# Reading a Binder Interface: A Minibinder Against an Immunity 53 Family Protein

## The target and its site

The target is an Immunity 53 family protein from Terriglobia, or possibly one domain of it. Everything below, structures and outcomes alike, is computed rather than measured.

Target sequence: MPPIEFLQSWYLAQCDGEWEHALGVTIETLDNPGWMVTIDLAGTPLEDHPMPPVRRELSPNDWLVCGVDHNRFRGQGDGQKLGEIIDIFQKWAAAKPGSRRSPR

The binder is an 83-residue minibinder. The first parent sequence is: NPEEGLTLAELARYLKERAEKGDLVFYSISDVKEHSRGYSNEERADFLRSLLGIKPDNFEFDYGKGKRLLAEFEEKARRDRQQ

Computed backbone of the complex, before any changes:
């Protein structure tokens, strides 16, 4: 599935009348230039799911860094990395296929 | 959430300490705006000065936009003092 289509479907799957009022997805530009992607994970199946940091810093025009911090996926990258940041999220989310029901 | 209930000064110190310990810390301009909502322009400027002083090692922050936002809050704080 293309990264943007995955993100759209994933986002809609989290919408339950409560999650999307306080949490969600944010995409910003950076002064570098570049992109920052933030995806809230609290109240989702990915809550408390670990992700090893992904860090590649090859040049000022070829870099990205992604990780999970306090139940938020965060990814930053140069201006050509938006799709890859979302793809990293998609692959990480897919690596935890539907687990057991949420605790409590 | 260790960030919950902190003042802006405490939050800036917490972020700095995590980055210095080697934690990968992300903090965005959107986070600045959200977490500083309801504070005075002077307090928001002080917060940004603190964030801009954190070394970039393990602290993923937009220093360029942060500097411009600081200038905005400083101008607004000057206007507040004139009124």
């Amino acid at each position: 599935m293309p990264p943007i289509e995955f993100l759209q479907s994933w986002y809609l799957a989290q919408c339950d009348g409560e999650w999307e009022h306080a949490l969600g997805v944010t995409i910003e530009t950076l002064d570098n230039p570049g992109w920052m992607v933030t995806i809230d994970l609290a109240g989702t199946p990915l809550e408390d799911h670990p992700m090893p940091p992904v860090r590649r810093e090859l040049s000022p025009n070829d870099w990205l860094v992604c990780g999970v911090d306090h139940n938020r996926f965060r990814g930053q990258g140069d201006g050509q990395k938006l799709g890859e940041i979302i793809d990293i999220f998609q692959k990480w989310a897919a690596a935890k296929p539907g687990s057991r029901r949420s605790p409590r | 959430n260790p960030e919950e209930g902190l003042t802006l000064a405490e939050l800036a110190r917490y972020l700095k300490e995590r980055a210095e310990k080697g934690d990968l810390v992300f903090y965005s301009i959107s986070d600045v705006k959200e977490h500083s909502r309801g504070y005075s322009n002077e307090e928001r400027a002080d917060f940004l000065r603190s964030l801009l002083g954190i070394k970039p090692d393990n602290f993923e922050f937009d220093y360029g936009k942060g500097k411009r936002l600081l200038a905005e809050f400083e101008e607004k704080a000057r206007r507040d003092r004139q009124q």

The site on the target is built mostly from strands and is strongly charged. Glu28, Asp31, Glu57 and Asp69 are acidic; Arg55, Arg72 and Arg74 are basic. Among them lie the nonpolar side chains of Leu30, Met36 and Val65, with His70 in a loop at one edge.

The binder meets this surface with a matching mixture. Its Arg18, Asp31 and Arg68 form salt bridges, its Phe26 lies against a group of target residues, and several polar side chains make hydrogen bonds. Substitutions always refer to the binder. The parent sequence is the best design so far, and a variant replaces it only if its predicted binding is stronger.

## Helix 1 and the loop at 60

It is the Tyr14Phe/Glu60Pro/Phe61Trp variant whose binding is assessed first, and that binding is predicted to be much weaker than the parent's. In the parent, Tyr14 on helix 1 hydrogen-bonds to the target's His70, while loop residue Glu60 touches Val65 but sits near the like-charged Glu57. Phe61 makes only slight contact with Gln76. The variant's placement is too uncertain to read new contacts. One likely factor is that phenylalanine lacks the hydroxyl needed to replace tyrosine's hydrogen bond.

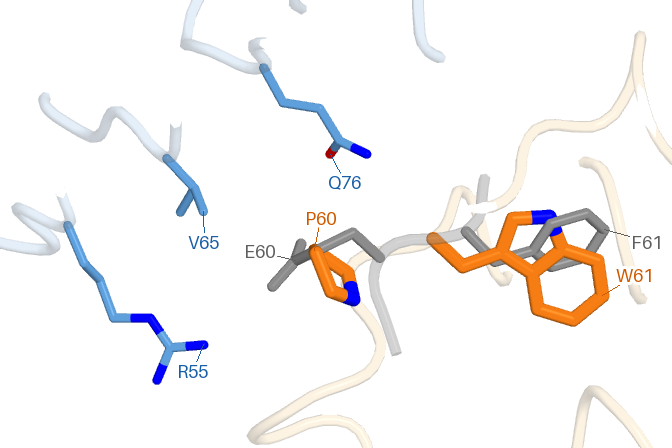
Glu60Pro and Phe61Trp near the target's Arg55, Val65 and Gln76, with the old side chains gray, the new ones orange and the target's residues blue. Each close-up shows one of several predicted models, with close polar atoms joined by dashes; only those that persist from model to model count as bonds in the text.

Per the model, Tyr14Arg/Ser30Phe/Gly64Gln probably impairs recognition of the target, and severely. Ser30, on helix 2, hydrogen-bonds to the target's Glu28 in the parent; Gly64, on helix 4, lies at the margin near Asp31. No reliable arrangement emerges for the variant. Phenylalanine at 30 cannot make a side-chain hydrogen bond to Glu28, which may contribute, though the three substitutions are not separated.

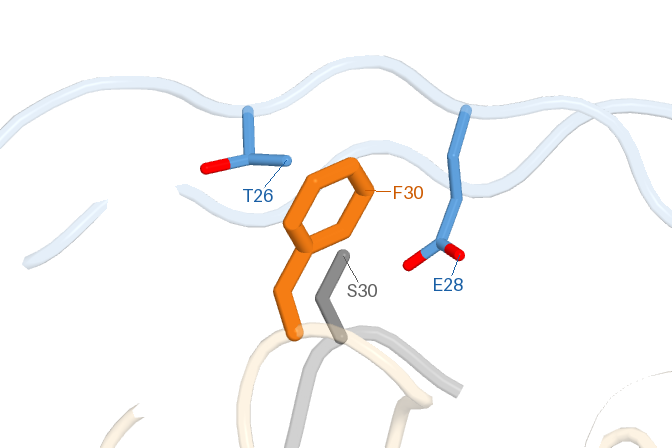
Ser30Phe beside the target's Thr26 and Glu28.

## The loop at 24–28 and the charged pairs

What Val25Arg/Phe26Ile/Ser28Tyr does to binding is, by prediction, weaken it greatly. The parent's Phe26 contacts the target's Met36, Val65, Cys66, Arg74 and Gln76. Next to it, Ser28 hydrogen-bonds to Glu28, and Val25 only grazes Asp69. The variant's contacts cannot be trusted. Isoleucine has no aromatic ring, so it probably fills Phe26's place less well.

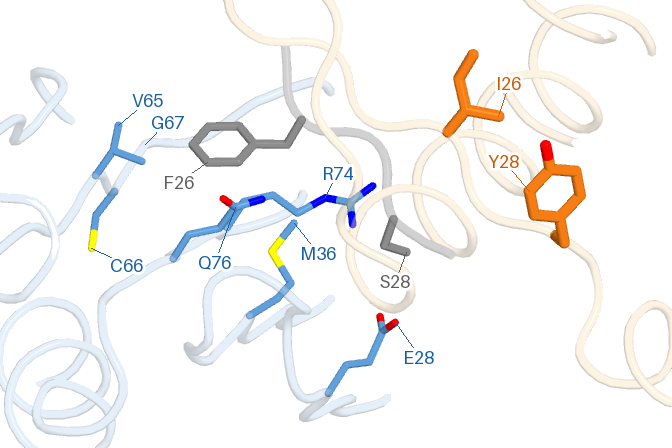
Phe26Ile and Ser28Tyr, laid onto the parent's pose, near the target's Glu28, Met36, Val65, Cys66, Gly67, Arg74 and Gln76.

Swap in Pro2Gln/Arg18Gln/Arg68Asn and the binder ends up, as modelled, a much weaker binder. Pro2 rests against the target's His70 in the parent. Arg18 pairs with Asp69 and hydrogen-bonds to His70, and Arg68 pairs with Asp31. The model does not settle on a position for the variant. Two positive charges facing target acids are gone, a plausible part of the loss.

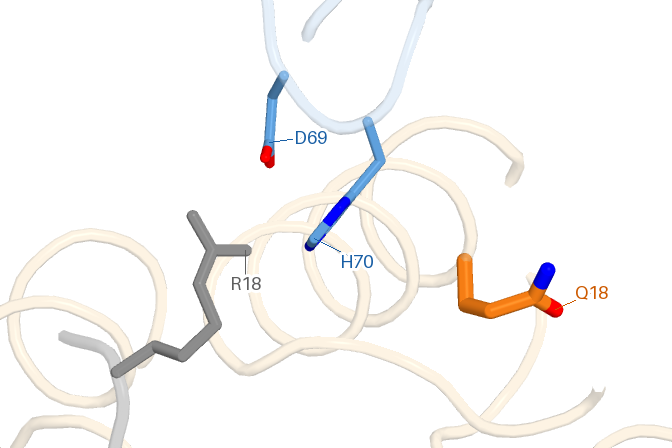
Arg18Gln, laid onto the parent's pose, beside the target's Asp69 and His70.

It is the Ser30Tyr/Asp31Tyr/Arg68Asn variant whose binding is assessed here, and that binding is predicted to be far weaker than the parent's. The binder's Asp31, on helix 2, forms salt bridges with the target's Arg72 and Arg74. Ser30 and Arg68 address Glu28 and Asp31. With the variant's pose in doubt, the safest inference is that tyrosine at 31 and asparagine at 68 remove charges that complement the target.

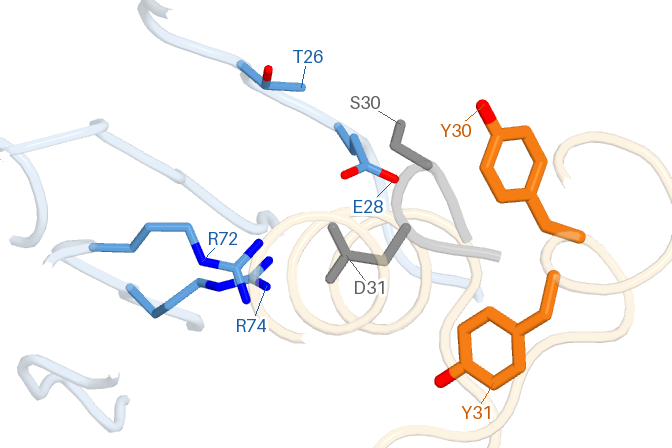
Ser30Tyr and Asp31Tyr, laid onto the parent's pose, near the target's Thr26, Glu28, Arg72 and Arg74.

Per the model, Ser28Asn/Asp62Glu/Arg68Trp probably impairs recognition of the target, again by a wide margin. The binder's Asp62, in a loop, touches the target's Leu30 and Asp31 and hydrogen-bonds to the backbone of Asp31, despite the like charge there. Where these contacts go in the variant is unclear. Tryptophan at 68 cannot keep the salt bridge to the target's Asp31, which may matter.

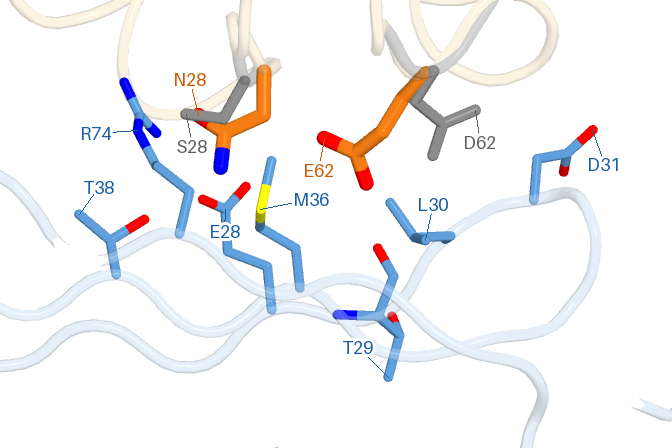
Ser28Asn and Asp62Glu, laid onto the parent's pose, near the target's Glu28, Thr29, Leu30, Asp31, Met36, Thr38 and Arg74.

What Arg18Asn/Phe26Tyr/Asn58Asp does to binding is, by prediction, weaken it heavily. Loop residue Asn58 hydrogen-bonds to the target's Arg55 in the parent, while Arg18 and Phe26 hold the places already described. The new interface cannot be resolved. Asparagine at 18 carries no charge to pair with Asp69, a probable cost. Tyrosine at 26 keeps the ring but adds a polar group; its separate effect is unknown.

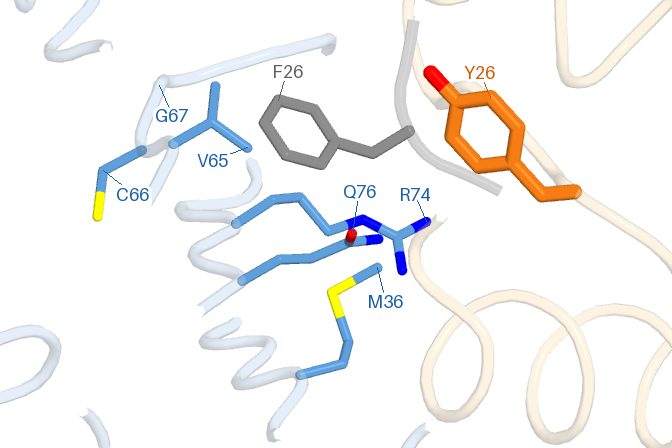
Phe26Tyr, laid onto the parent's pose, near the target's Met36, Val65, Cys66, Gly67, Arg74 and Gln76.

Swap in Ser28Lys/Lys65Asp/Arg68Lys and the binder ends up a much weaker one, according to the prediction. Lys65, on helix 4, hydrogen-bonds to both the backbone and the side chain of the target's Thr29. Aspartate there is shorter and oppositely charged, so it is unlikely to stand in for lysine. The variant's docking is too uncertain to test that. Lysine at 28 would put a positive charge near Glu28, yet the combination still fares badly.

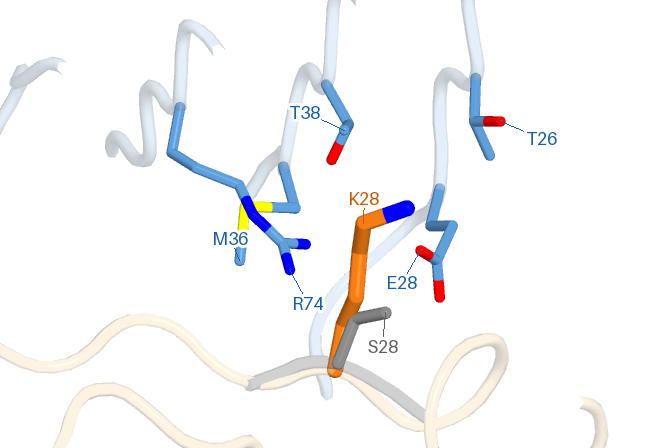
Ser28Lys, laid onto the parent's pose, near the target's Thr26, Glu28, Met36, Thr38 and Arg74.

## The N-terminal loop and its neighbors

It is the Glu3Phe/Leu24Glu/Asp31Glu variant whose binding is assessed next, and that binding is predicted to be about on par with the parent's, so the parent stays. Glu3 made only marginal contact with His70 and Arg72; Phe3 lies against His70. Leu24 gives up Val65, while Glu24 touches Pro53 and forms a salt bridge with Arg55, as opposite charges would allow. Glu31 keeps both arginine pairings. Pro2 gains contact with Arg72, and Tyr14 with His70. The contacts do not explain why these gains bring no overall improvement.

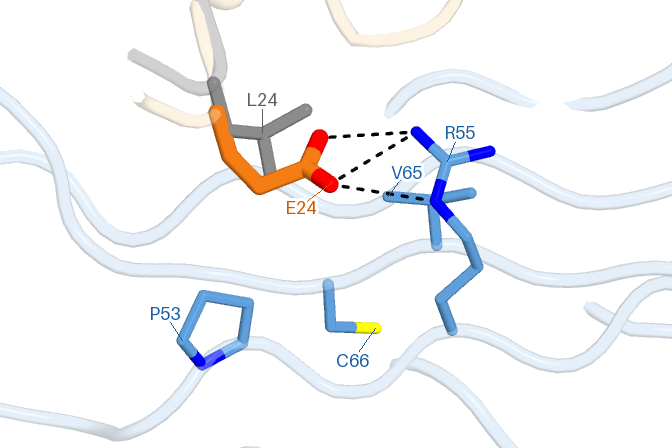
Leu24Glu near the target's Pro53, Arg55, Val65 and Cys66.

Per the model, Glu3Arg/Arg18Gln/Ile29Leu probably impairs recognition of the target to a large degree. Ile29 has only a slight contact with Glu28 in the parent, and Glu3 is also marginal. Arg18 is the residue with a salt bridge to lose, and neutral glutamine cannot replace it. That is a reasonable inference, but the variant's own contacts are unreadable.

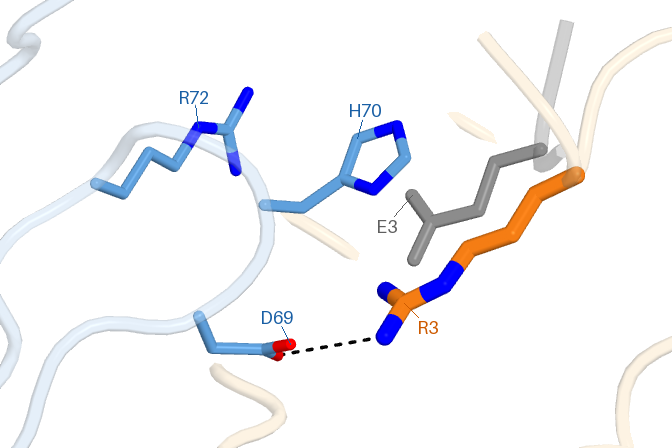
Glu3Arg near the target's Asp69, His70 and Arg72.

What Glu3Val/Phe26Leu/Lys65Pro does to binding is, by prediction, weaken it markedly. Leucine at 26 is nonpolar but has no ring, and proline at 65 has no amine to reach Thr29. Proline also tends to disrupt helices, and position 65 is in one, so it may be especially costly. The model gives no dependable placement that would divide the blame.

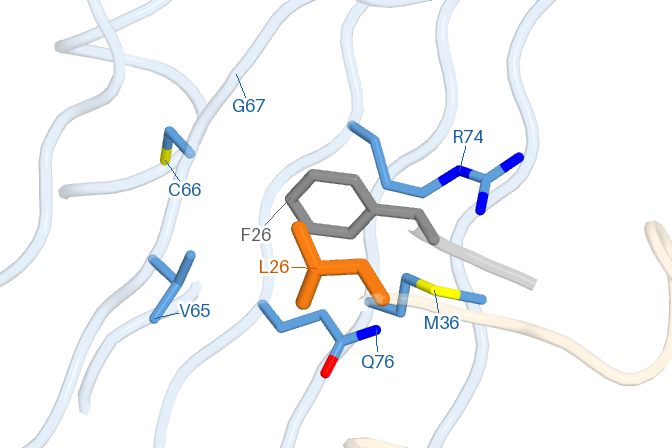
Phe26Leu near the target's Met36, Val65, Cys66, Gly67, Arg74 and Gln76.

Swap in Glu3Asp/Ser30Tyr/Arg68Lys and the binder ends up, as modelled, a weaker binder, though the drop is less severe than a collapse. Here the contacts can be read. Lys68 keeps the salt bridge to the target's Asp31, and Asp3 has no lasting contact. Tyr30 loses Ser30's hydrogen bond to Glu28 and only skims that residue. This lost bond is the likeliest contributor, perhaps because tyrosine is much bulkier than serine.

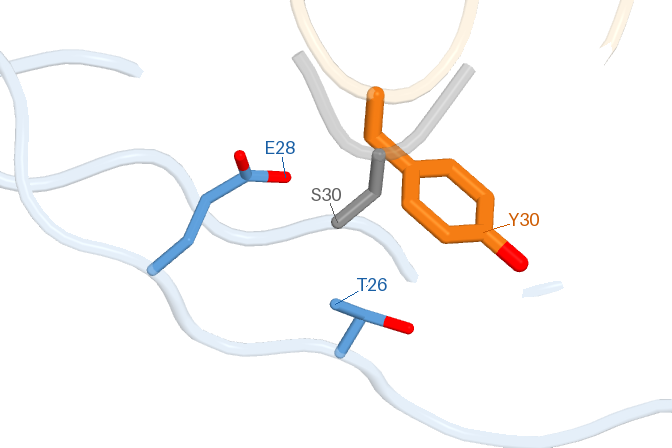
Ser30Tyr beside the target's Thr26 and Glu28.

It is the Glu3Asn/Asp62Ile/Arg68Lys variant whose binding is assessed now, and that binding is predicted to be much weaker than the parent's. Isoleucine at 62 removes the like charge near the target's Asp31, but it also cannot make the side-chain hydrogen bond to that residue's backbone. The second effect may outweigh the first. The variant's pose is not reliable enough to confirm it.

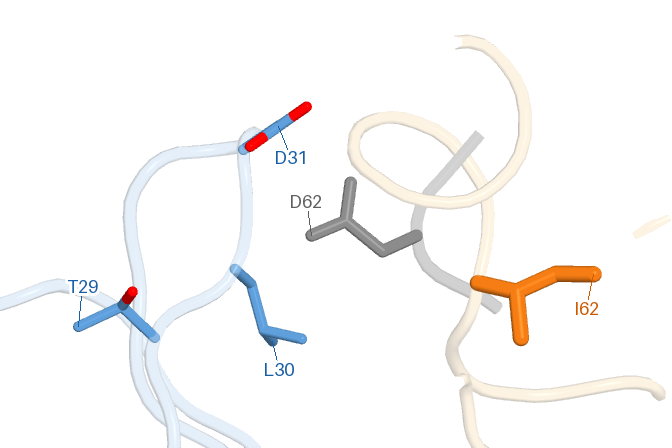
Asp62Ile near the target's Thr29, Leu30 and Asp31.

## Positions 31, 57 and 60

Per the model, Asp31Glu/Asp57Glu/Glu60Tyr probably enhances recognition of the target, a clear gain, and all three substitutions carry forward. Glu31 keeps the salt bridges to Arg72 and Arg74, and residue 57 has no steady contact before or after. Tyr60 touches Val65 and Gln76, and its backbone hydrogen-bonds to Gln76. Ser28 also gains contact with Met36. Replacing an acid near the target's Glu57 with a neutral aromatic residue plausibly helps, though the gain belongs to the set.

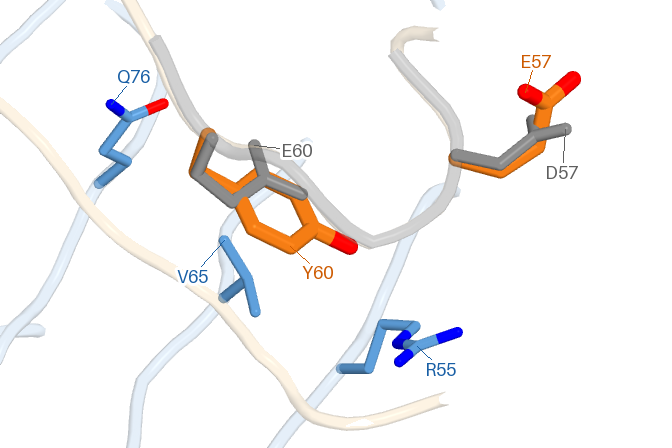
Asp57Glu and Glu60Tyr near the target's Arg55, Val65 and Gln76.

What Ser28Thr/Gly53Ala/Tyr60Phe does to binding is, by prediction, strengthen it clearly, and this variant becomes the parent sequence. Thr28 hydrogen-bonds to the target's Glu28 and touches both it and Met36. Phe60 reaches Arg55 as well as Val65 and Gln76, but the backbone hydrogen bond to Gln76 is gone. Ala53 makes no steady contact. Elsewhere, the backbone of Glu57 gains a hydrogen bond to Arg55, while Leu24 loses Pro53 and Phe26 loses Gln76. Threonine's extra methyl group, which adds nonpolar surface while keeping the hydroxyl, may contribute.

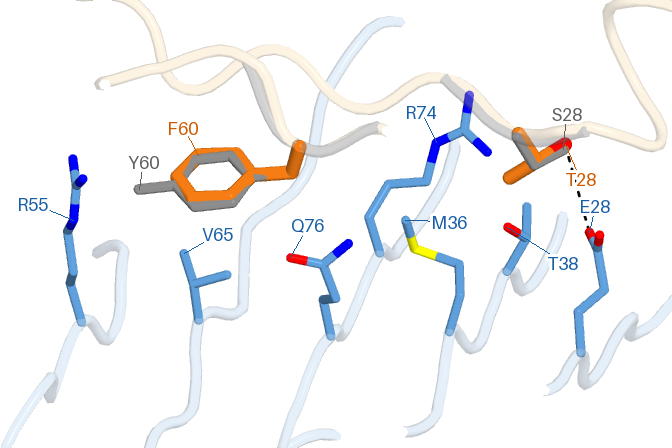
Ser28Thr and Tyr60Phe near the target's Glu28, Met36, Thr38, Arg55, Val65, Arg74 and Gln76.

## The acidic positions and the edge of helix 4

Swap in Glu3Trp/Glu31Tyr/Asp62Met and the binder ends up a much weaker binder, the model predicts. In this parent, Glu3 forms a salt bridge with the target's Arg72, though it sits near the like-charged Asp69. Glu31 pairs with Arg72 and Arg74. Tyrosine at 31 cannot maintain that pairing, a likely part of the loss. No trustworthy interface is available for the variant.

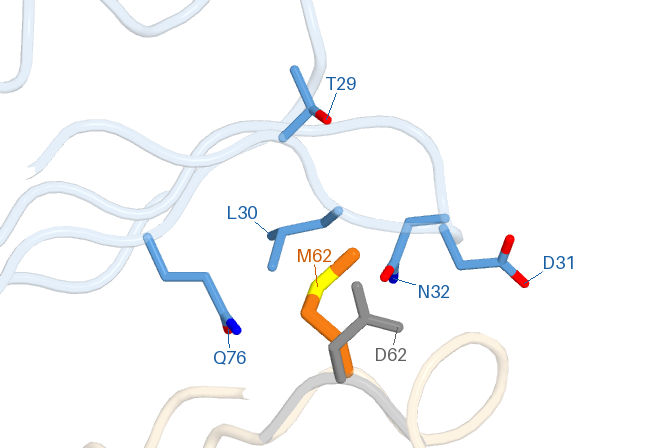
Asp62Met, laid onto the parent's pose, near the target's Thr29, Leu30, Asp31, Asn32 and Gln76.

It is the Glu3Lys/Phe60Ile/Gly64Tyr variant whose binding is assessed here, and that binding is predicted to be far weaker than the parent's. Isoleucine at 60 is nonpolar but lacks the ring that touches Arg55, Val65 and Gln76, which may reduce contact. Lysine at 3 also reverses the charge facing Arg72, and tyrosine at 64 replaces the smallest residue. Their shares cannot be separated.

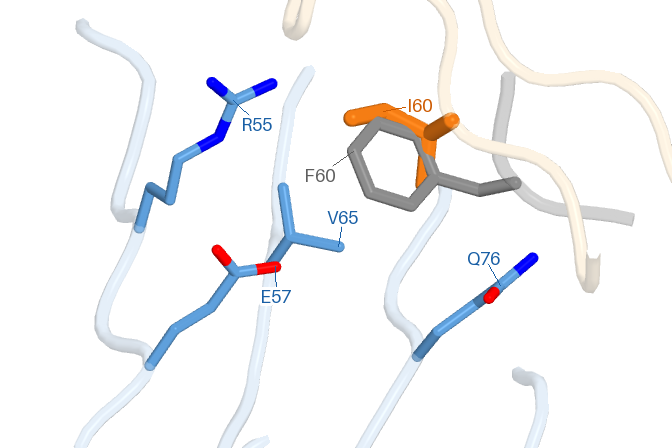
Phe60Ile near the target's Arg55, Glu57, Val65 and Gln76.

## The resulting design

The overall best is the parent sequence carrying Ser28Thr, Asp31Glu, Gly53Ala, Asp57Glu and Glu60Phe relative to the start. Its predicted binding is far stronger than the starting design's, and its interface is modelled with confidence.

Final binder sequence: NPEEGLTLAELARYLKERAEKGDLVFYTISEVKEHSRGYSNEERADFLRSLLAIKPENFFFDYGKGKRLLAEFEEKARRDRQQ

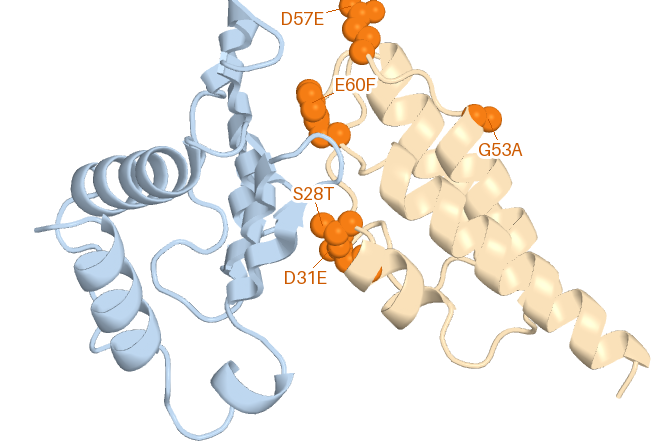
The whole final complex, with the target pale blue, the binder pale orange and the side chains that differ from the start shown as orange spheres.

## What this target wants from a binder

The predictions favor charges that answer the target's own. Position 31 wants an acid facing Arg72 and Arg74: glutamate is compatible with stronger binding, while both tyrosine variants fare far worse. Position 18 wants arginine opposite Asp69. Position 68 also favors arginine; lysine can keep the salt bridge, but every variant containing it is weaker, always alongside other changes.

Aromatic residues suit two places. Phenylalanine is favored at 26, where isoleucine, leucine and tyrosine all appear in much weaker variants. At 60, tyrosine and then phenylalanine accompany gains, while proline and isoleucine accompany large losses.

Small hydroxyl side chains suit positions 28 and 30, near the target's Glu28: threonine or serine at 28, serine at 30. Bulky aromatic residues are best avoided at both. Tyr14, Asn58, Asp62 and Lys65 are worth keeping for their hydrogen bonds, and Pro2 and Gly64 are prudent to leave alone. Positions 3 and 24 look more open, since phenylalanine and glutamate there accompany unchanged binding, but other changes at 3 appear only in weaker variants.

These lessons keep one reservation. Every variant combines three substitutions, so they describe patterns across combinations, not the proven effect of any single residue.